# Designing a nanobody against the ribonuclease P protein component

The target is the protein component of ribonuclease P.

Target sequence: MLPAANRMRRSDEFARTFRRGTRRGTRRLVVHAATTDAGEPPRVGFVVSKAVGGAVVRNRVKRRLRAVLMHRVTDLLPGTLVVVRALPPSANATSAELERDVDGSLTSLGLRAKVVPAR

Starting nanobody: EVQLVESGGGLVQAGGSLRLFCAASGFTVSSYSMAWLRQAPGKRREWVALISSKGKLYYAKSVKDRFTISRDNAKNTVSLQMNSLKPEDTAIYFCAKVEYTPALPKISWGQGTQVTVSS

Predicted starting complex, target first:
């Protein structure tokens, strides 16, 4: 479960992320990112439209994406807004596929550092 | 040119304390957000603490109440006081200048200083 401080709840934050942000995506999802005020905790939001499926399917996809982001939120700088928008193919995706999609999109946005091996 | 030089790293026993220092040149630390990030071997780089240009303080959940970031404008330095150290705090610690833009932040950081916490 995402901590309350990292949950995006305000509609203006969603709107800002979509309108002013940068995006990267796969066939299953799009990650939107934008900057908020410096020093505020990173906040993450999720959008799963009715095109993805019925309520049970949408809730399952949202739960899986929330679990993926819960383990990535510590990688995000304060002042970062992220919205993950699920697309219809996400309905049939495994958790591993969704994890790869999110990680690749965050890396492409420059929001995730690569793992640095020991020297 | 912008330079950030970290110091104060070393070997310390679990439960101990250490103070890191960051000397900045080529810019004024109070004009920007300044942060400490860390990277353990085989792990992603993560933010630890941030002081905004307005002086507001932010901490990662894992270090809250144990670490304190501070700024000395006269010396143009940033410090990280680390108390109640744990083996999982072992990492290379980087001082960073953070420039927030409407899209994504620009980050400049130094070479890092090693902190090793023995069990």
């Amino acid at each position: 479960m995402l901590p309350a401080a990292n949950r995006m709840r305000r509609s203006d934050e969603f709107a800002r992320t979509f309108r002013r942000g940068t995006r990267r995506g796969t066939r299953r999802l799009v990650v939107h990112a934008a900057t908020t005020d410096a020093g505020e905790p990173p906040r993450v939001g999720f959008v799963v439209s009715k095109a993805v499926g019925g309520a049970v399917v949408r809730n399952r996809v949202k739960r899986r994406l929330r679990a993926v982001l819960m383990h990535r939120v510590t990688d995000l700088l304060p002042g970062t807004l992220v919205v993950v928008r699920a697309l219809p193919p996400s309905a049939n995706a495994t958790s591993a596929e969704l994890e790869r999609d999110v990680d690749g999109s965050l890396t492409s946005l420059g929001l995730r550092a690569k793992v640095v091996p020991a020297r | 040119e912008v330079q950030l030089v970290e110091s104060g790293g070393g070997l310390v026993q679990a439960g101990g304390s250490l103070r890191l220092f960051c000397a900045a040149s080529g810019f004024t630390v109070s004009s920007y957000s300044m942060a400490w990030l860390r990277q353990a071997p085989g792990k992603r780089r993560e933010w630890v603490a941030l002081i905004s240009s307005k002086g507001k303080l932010y901490y990662a959940k894992s270090v809250k109440d144990r670490f304190t970031i501070s700024r000395d404008n006269a010396k143009n330095t940033v410090s990280l006081q680390m108390n109640s150290l744990k083996p999982e705090d072992t990492a290379i610690y980087f001082c960073a200048k953070v420039e927030y833009t409407p899209a994504l932040p620009k980050i400049s950081w130094g070479q890092g200083t090693q902190v090793t916490v023995s069990s």

The structures here are predicted, and every change in binding is a computational estimate rather than a measurement.

## 1. Leu57→Thr

What happens when Leu57 in the nanobody's CDR2 (numbering sequentially along each chain) becomes a smaller, more polar threonine? Computed binding stays about the same. Neither side chain makes steady contact with the target, which probably leaves little to gain or lose. The starting nanobody remains the best design so far.

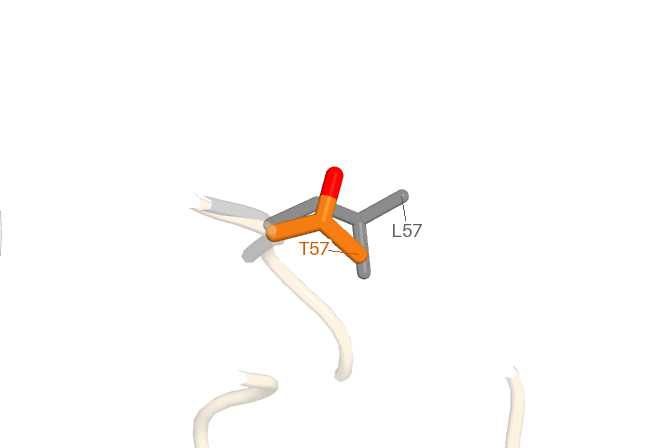
Leu57→Thr, with the old binder laid onto the new pose, the old side chain gray and the new one orange; target residues, blue in other close-ups, are too distant to be drawn. These views use one predicted model apiece and draw its polar contacts as dashes; some don't hold up in repeat predictions, and the text doesn't count them.

## 2. Ile107→Val

Does shortening a CDR3 side chain by one carbon, with Ile107→Val, make a difference? The modelled interaction is essentially unchanged. Valine rests against the target's Leu77 just as isoleucine does, so the shorter chain seems sufficient to maintain this hydrophobic contact. The replacement is not carried forward.

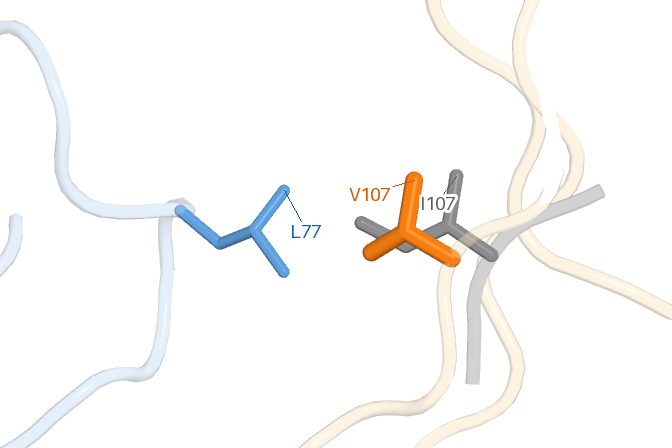
Ile107→Val beside the target's Leu77.

## 3. Leu50→Tyr

How does an aromatic ring fare in CDR2, with Leu50→Tyr? It performs about as well as leucine in silico, and Leu50 stays.

Leucine lies against the target's Pro78, while tyrosine reaches both Pro78 and Gly39. Elsewhere, the binder's Arg45 gains a hydrogen bond to the backbone of target Lys114, and its Pro105 meets target Leu111. However, binder Ala103 loses its backbone pairing with target Thr35, so gains and losses may cancel.

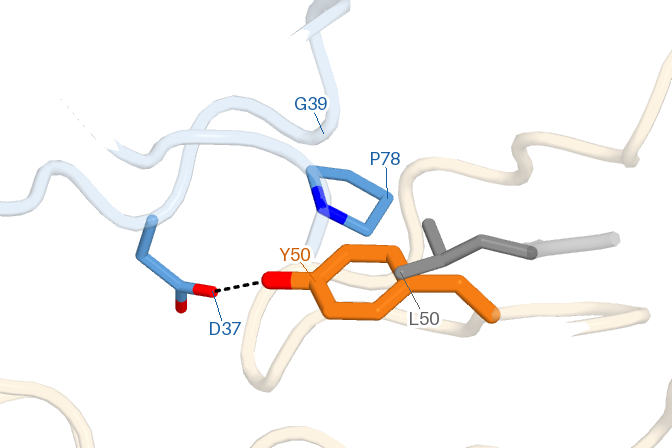
Leu50→Tyr with target residues Asp37, Gly39 and Pro78.

## 4. Leu50→Trp and Pro102→Gly

What if a larger ring, Leu50→Trp, comes together with Pro102→Gly in CDR3? Computed binding holds roughly level, and neither replacement is kept.

Tryptophan covers the target's Ala38 and Gly39 as well as Pro78. Glycine, like the proline before it, only grazes target Thr35, and the backbone of binder Thr101 loses its hydrogen bond to that residue. A more flexible loop might offset the wider packing, but the two effects cannot be separated.

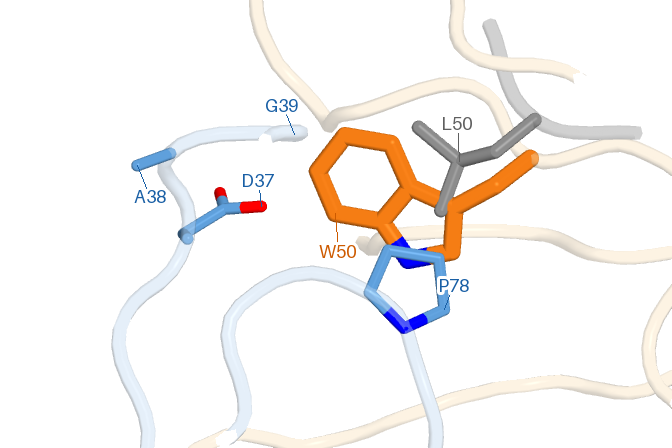
Leu50→Trp with target residues Asp37, Ala38, Gly39 and Pro78.

## 5. Ser53→Arg and Tyr58→Phe

What comes of adding a charge and removing a hydroxyl in CDR2, through Ser53→Arg and Tyr58→Phe? The modelled interaction gets stronger, and this becomes the best design so far.

Position 53 has no lasting contact with the target before or after. Tyr58 sits against target Gly39 and hydrogen-bonds to its backbone. Phenylalanine gives up that bond but spreads across the target's Ala38, Gly39, Glu40 and Pro78, all in loops. In the binder's framework, Arg44 also meets target Val115 and is no longer near the like charge of target Arg72. The ring's broader packing is a plausible cause, though this step alone cannot assign the credit.

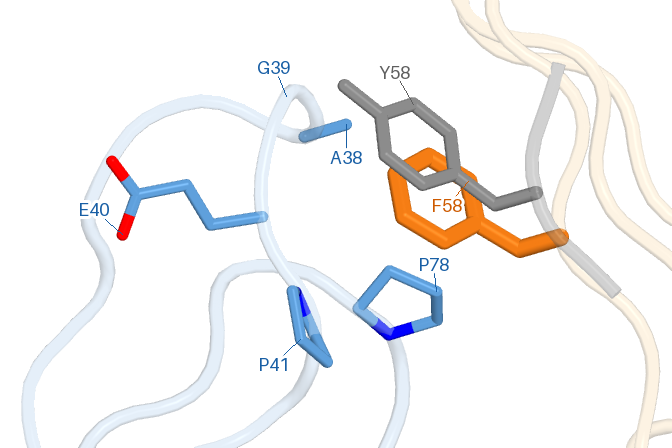
Tyr58→Phe among the target's Ala38, Gly39, Glu40, Pro41 and Pro78.

## 6. Tyr100→Leu

How does CDR3 respond when Tyr100→Leu trades a ring for a branched chain? Computed binding goes down sharply, and Tyr100 stays.

Tyrosine lies against the target's Thr35, Ala38 and Pro78 and hydrogen-bonds to the Pro78 backbone. With leucine, the nanobody cannot be placed reliably on the target, so the new contacts are unknown. Leucine has neither a flat face nor a hydroxyl, and either loss could matter.

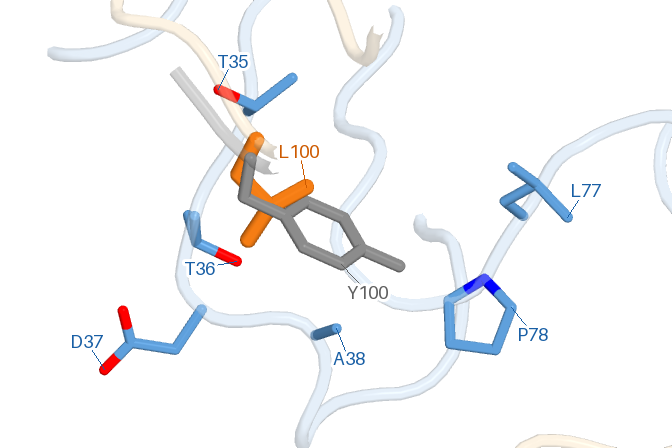
Tyr100→Leu with target residues Thr35 to Ala38, Leu77 and Pro78.

## 7. Phe58→Asp

What does a negative charge do in CDR2, with Phe58→Asp? The modelled interface deteriorates, so phenylalanine is retained.

Where the ring covers target Ala38 to Glu40 and Pro78, aspartate merely brushes Gly39 and Pro78. A short, charged side chain is probably a poor match for this largely nonpolar patch with its neighbouring glutamate. The binder's Trp47 also loses a hydrogen bond to the backbone of target Thr74, and a new salt bridge from binder Arg44 to target Asp75 evidently does not compensate.

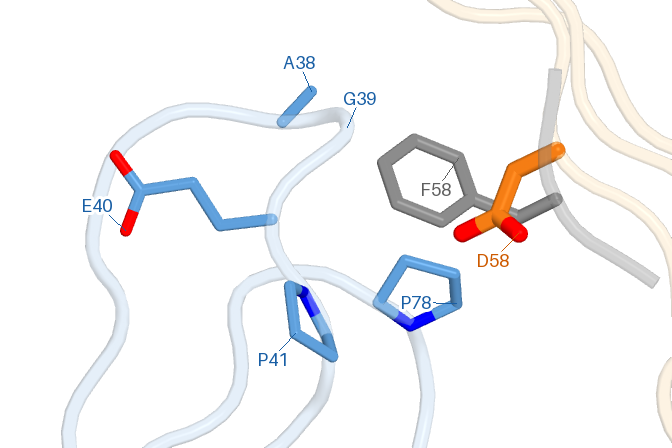
Phe58→Asp with the target's Ala38 to Pro41 and Pro78.

## 8. Phe58→Tyr

Suppose Phe58→Tyr restores the hydroxyl while Arg53 remains: what then? This version underperforms in silico and is set aside.

Tyrosine still lies against target Ala38 and Gly39 but no longer against Glu40 or Pro78. Binder Arg44 trades its contact with target Val115 for a salt bridge to target Asp75. Because only position 58 changes, the comparison shows that the predictions favor phenylalanine over tyrosine in its own right.

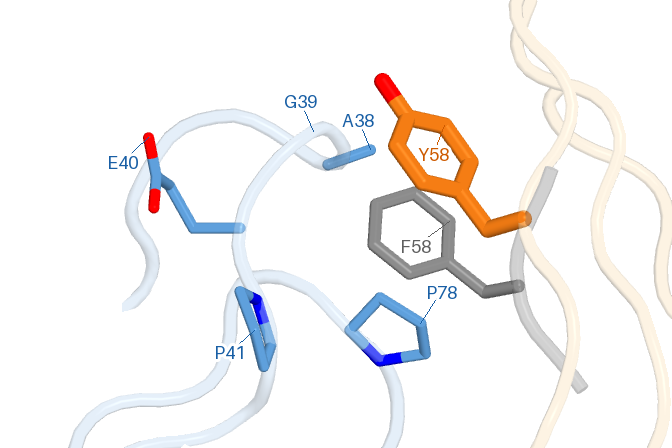
Phe58→Tyr beside target residues Ala38 to Pro41 and Pro78.

## 9. Pro102→Val

Does it matter if Pro102→Val removes a backbone constraint from CDR3? The predicted stability of the complex hardly moves, and proline stays.

The backbone hydrogen bond between Pro102 and target Thr35 gives way to valine leaning on target Arg20, while binder Tyr100 picks up target Gly79. It looks like an even exchange.

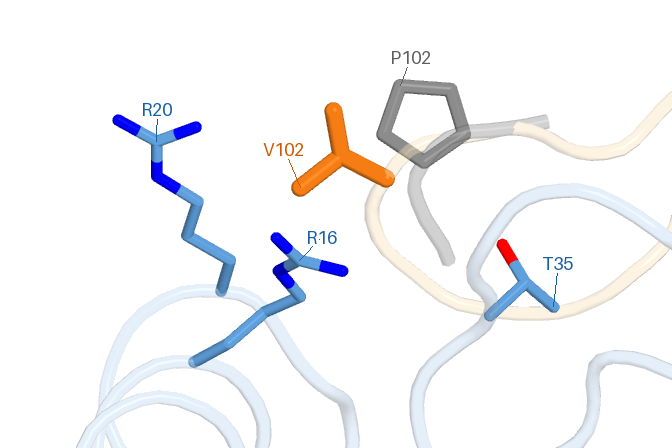
Pro102→Val with the target's Arg16, Arg20 and Thr35.

## 10. Leu50→Thr

What about a small, polar side chain in CDR2, with Leu50→Thr? It is predicted to destabilize the complex severely, and it is dropped.

Leucine rests on target Pro78, whereas the threonine variant yields no trustworthy binding arrangement to inspect. Since tyrosine is tolerated here, as is tryptophan in a paired replacement, the likely requirement is enough nonpolar bulk to reach that proline.

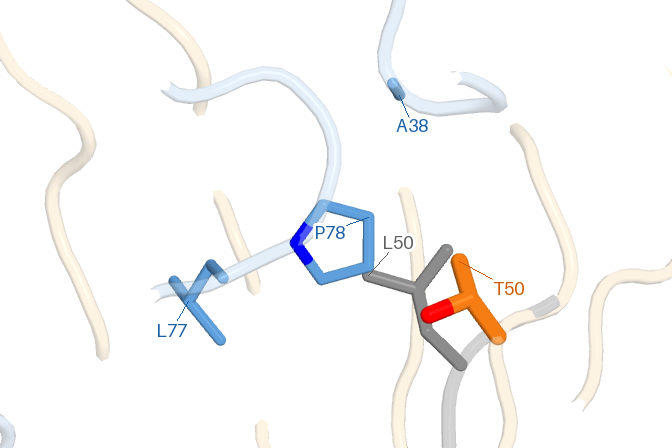
Leu50→Thr with target residues Ala38, Leu77 and Pro78.

## 11. Ile107→Leu

What follows when Ile107→Leu keeps the same atoms in CDR3 but moves the branch point? Computed binding goes up, and Leu107 joins the best design so far.

Both isomers touch target Leu77, so that contact alone does not explain the result. The differences appear along the loop: binder Tyr100 meets target Gly79, the backbone of binder Pro102 gains a hydrogen bond to target Thr35, and binder Ala103 reaches target Thr22. Isoleucine and valine both branch next to the backbone, and leucine's more distant branch may let CDR3 settle more closely.

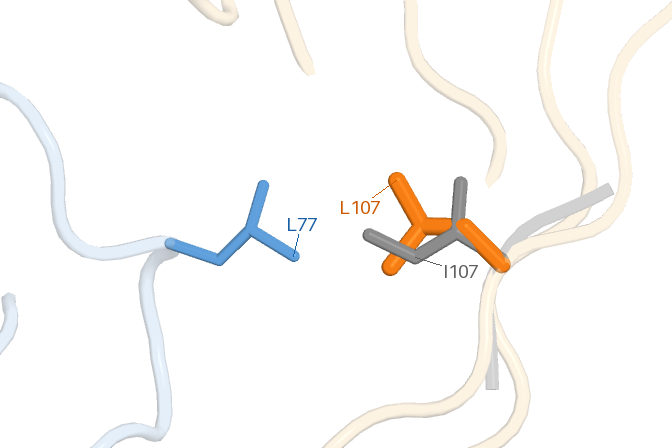
Ile107→Leu next to the target's Leu77.

## 12. Phe58→Tyr

With Leu107 in place, how does Phe58→Tyr fare? The modelled interaction gets much weaker, and Phe58 remains.

Tyrosine hydrogen-bonds to the backbone of target Gly39 and keeps the packing on Ala38, Gly39 and Pro78, but loses Glu40. Meanwhile, binder Lys56 loses both its hydrogen bond and its packing with Gly39. Binder Ala103 leaves target Thr22, although binder Leu104 gains target Leu109. The hydroxyl may simply displace the lysine, a reminder that a new hydrogen bond need not be a net gain.

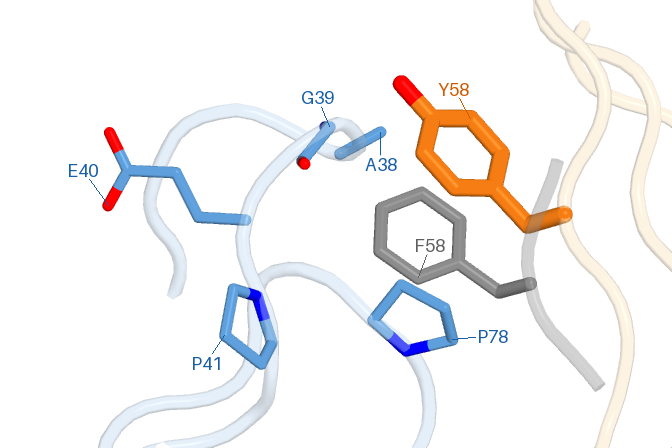
Phe58→Tyr with the target's Ala38, Gly39, Glu40, Pro41 and Pro78.

## 13. Ser33→Leu

What does a larger hydrophobic residue bring to CDR1, with Ser33→Leu? Computed binding goes down, so serine is kept.

Serine scarcely reaches target Ala38. Leucine makes full contact with it, but the nanobody shifts on the target. The binder's Trp47, Leu50 and Leu57 gain contacts with the target's C-terminal tail, while its Arg44 loses packing on target Arg112 and a hydrogen bond to the backbone of target Ala113. The extra bulk seems to buy a local contact at the expense of the overall fit.

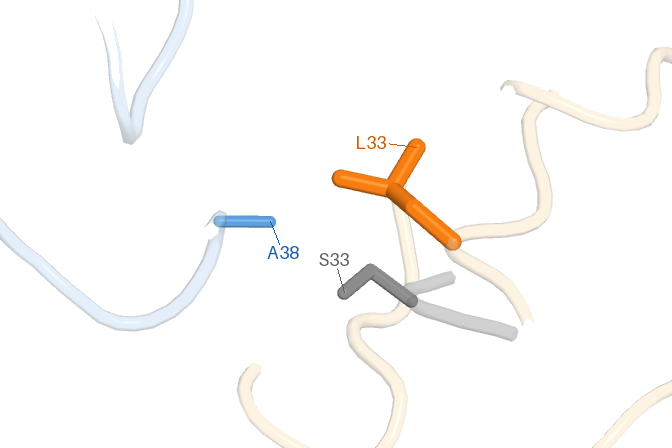
Ser33→Leu beside the target's Ala38.

## 14. Phe58→His and Val98→Trp

How do Phe58→His in CDR2 and Val98→Trp in CDR3 work together? The pair underperforms by a wide margin in silico, and neither goes forward.

Histidine, smaller and more polar, retains target Pro78 but loses Ala38 to Glu40. Tryptophan presses on target Leu77, which valine only skims. Hydrogen bonds also disappear between binder Trp47 and target Leu76, and between binder Pro102 and target Thr35. Reduced coverage at 58, crowding at 98 or both could be responsible.

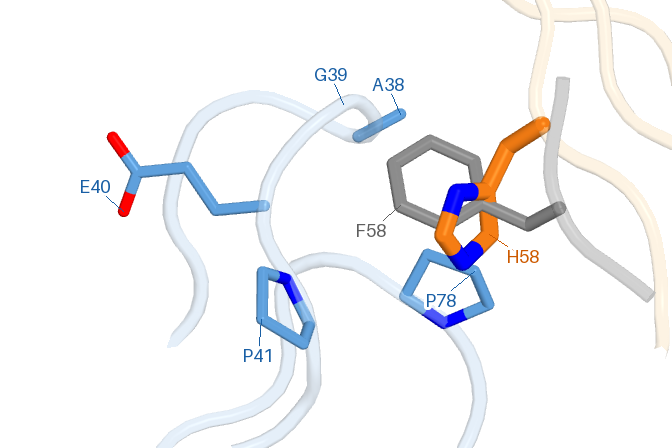
Phe58→His among target residues Ala38 to Pro41 and Pro78.

## 15. Phe58→Trp

And if Phe58→Trp puts a double ring at this CDR2 position? The modelled interface improves, giving a new best design so far.

Tryptophan keeps the packing on target Gly39, Glu40 and Pro78, extends it to Pro41, and hydrogen-bonds to the Ala38 backbone. Binder Ser52 now touches Ala38, and binder Ala103 gains target Gly21 and a backbone pairing with target Ala34. Binder Lys56 does lose its hydrogen bond to Gly39. The indole probably suits this loop because it supplies a hydrogen-bond donor together with a broad nonpolar face.

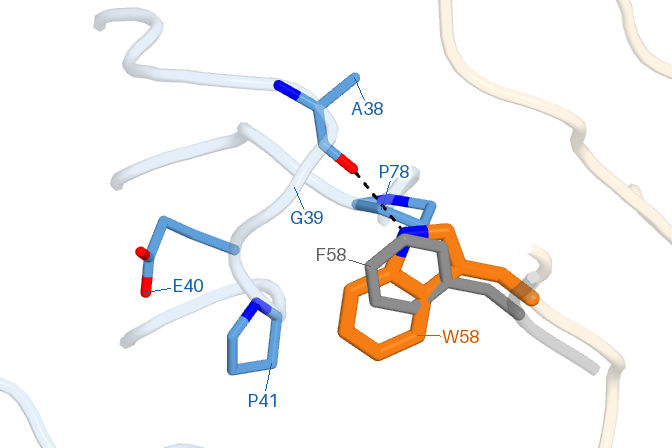
Phe58→Trp with the target's Ala38 to Pro41 and Pro78.

## 16. Pro102→Leu

Back in CDR3, what is the effect of Pro102→Leu? It is predicted to destabilize the complex, and proline is retained.

Leucine's backbone still hydrogen-bonds to target Thr35, but proline's backbone-to-backbone bond with that residue is gone, while binder Pro105 gains contact with it. Valine loses the same bond in step 9 without a penalty, so that loss is an incomplete explanation. Valine's contact with target Arg20, or the replacements adopted since, may account for the difference.

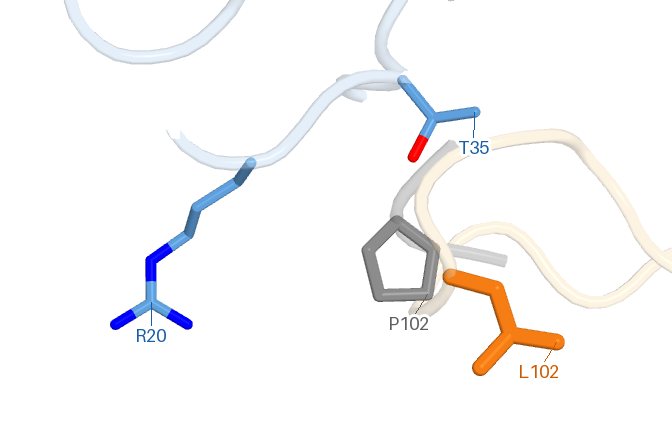
Pro102→Leu with target residues Arg20 and Thr35.

## 17. Trp58→Ser

What happens when Trp58→Ser puts a small hydrogen-bonding side chain in CDR2? Computed binding falls steeply, and tryptophan stays.

Serine makes only glancing contact with target Ala38 and Pro78, reproducing neither the indole's packing nor its hydrogen bond. Binder Ser52 also loses Ala38, and binder Ala103 loses target Gly21 and Thr22, suggesting that the large ring helps seat both CDR2 and CDR3.

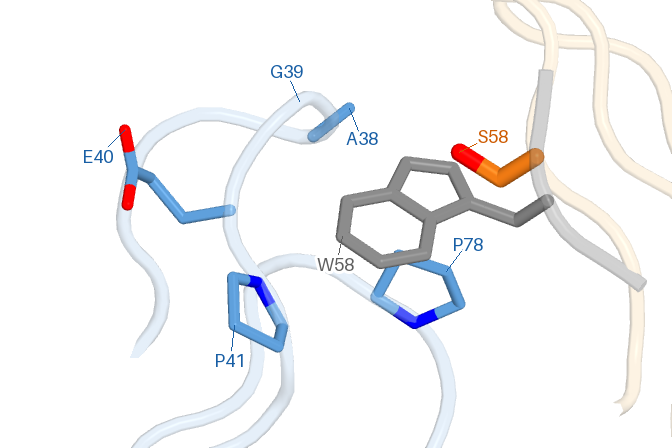
Trp58→Ser beside target residues Ala38 to Pro41 and Pro78.

## The resulting design

The best design overall comes from step 15 and carries Ser53→Arg, Tyr58→Trp and Ile107→Leu. It far outperforms the starting nanobody in silico, and its interface is predicted with confidence.

Final nanobody: EVQLVESGGGLVQAGGSLRLFCAASGFTVSSYSMAWLRQAPGKRREWVALISRKGKLWYAKSVKDRFTISRDNAKNTVSLQMNSLKPEDTAIYFCAKVEYTPALPKLSWGQGTQVTVSS

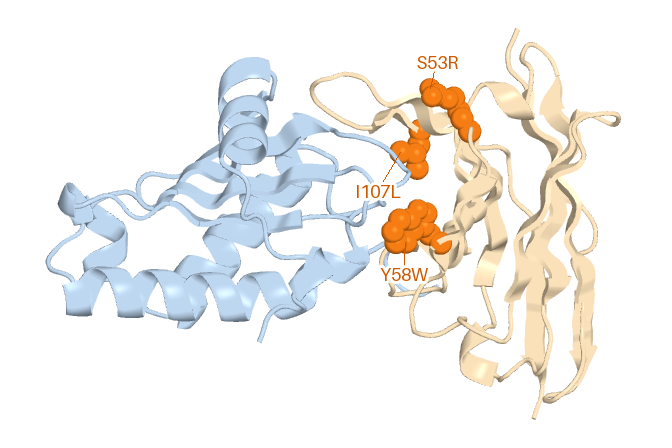
The whole final complex, with the target pale blue, the binder pale orange and the side chains that differ from the start as orange spheres.

## What does this target want from a binder?

The predictions favor broad packing over the target's Ala38 to Pro41 loop and its Leu77 and Pro78. At binder position 58, tryptophan does best, followed by phenylalanine. Tyr100 is favored over leucine, apparently because it both covers target Pro78 and bonds to its backbone. Position 50 seems to need leucine's bulk or more, although it has no steady contact in the final model. At 107, leucine is preferred against target Leu77. Arg53 is carried along with no demonstrated contribution of its own.

Around this core, the modelled CDR3 backbone from Thr101 to Ala103 hydrogen-bonds to target Ala34 and Thr35, and nothing tried at 102 improves on proline. Binder Leu104 and Pro105 add nonpolar contact with target Leu111. The framework takes part too, with Trp47 bonding to the backbone of target Thr74 and Leu76, and the binder's Gln39, Gly42 and Arg44 meeting the target's tail.

The predictions argue against aspartate, serine or tyrosine at 58, threonine at 50, leucine at 33, 100 or 102, and His58 combined with Trp98. They favor side chains that add contact while leaving the neighbouring loops well seated.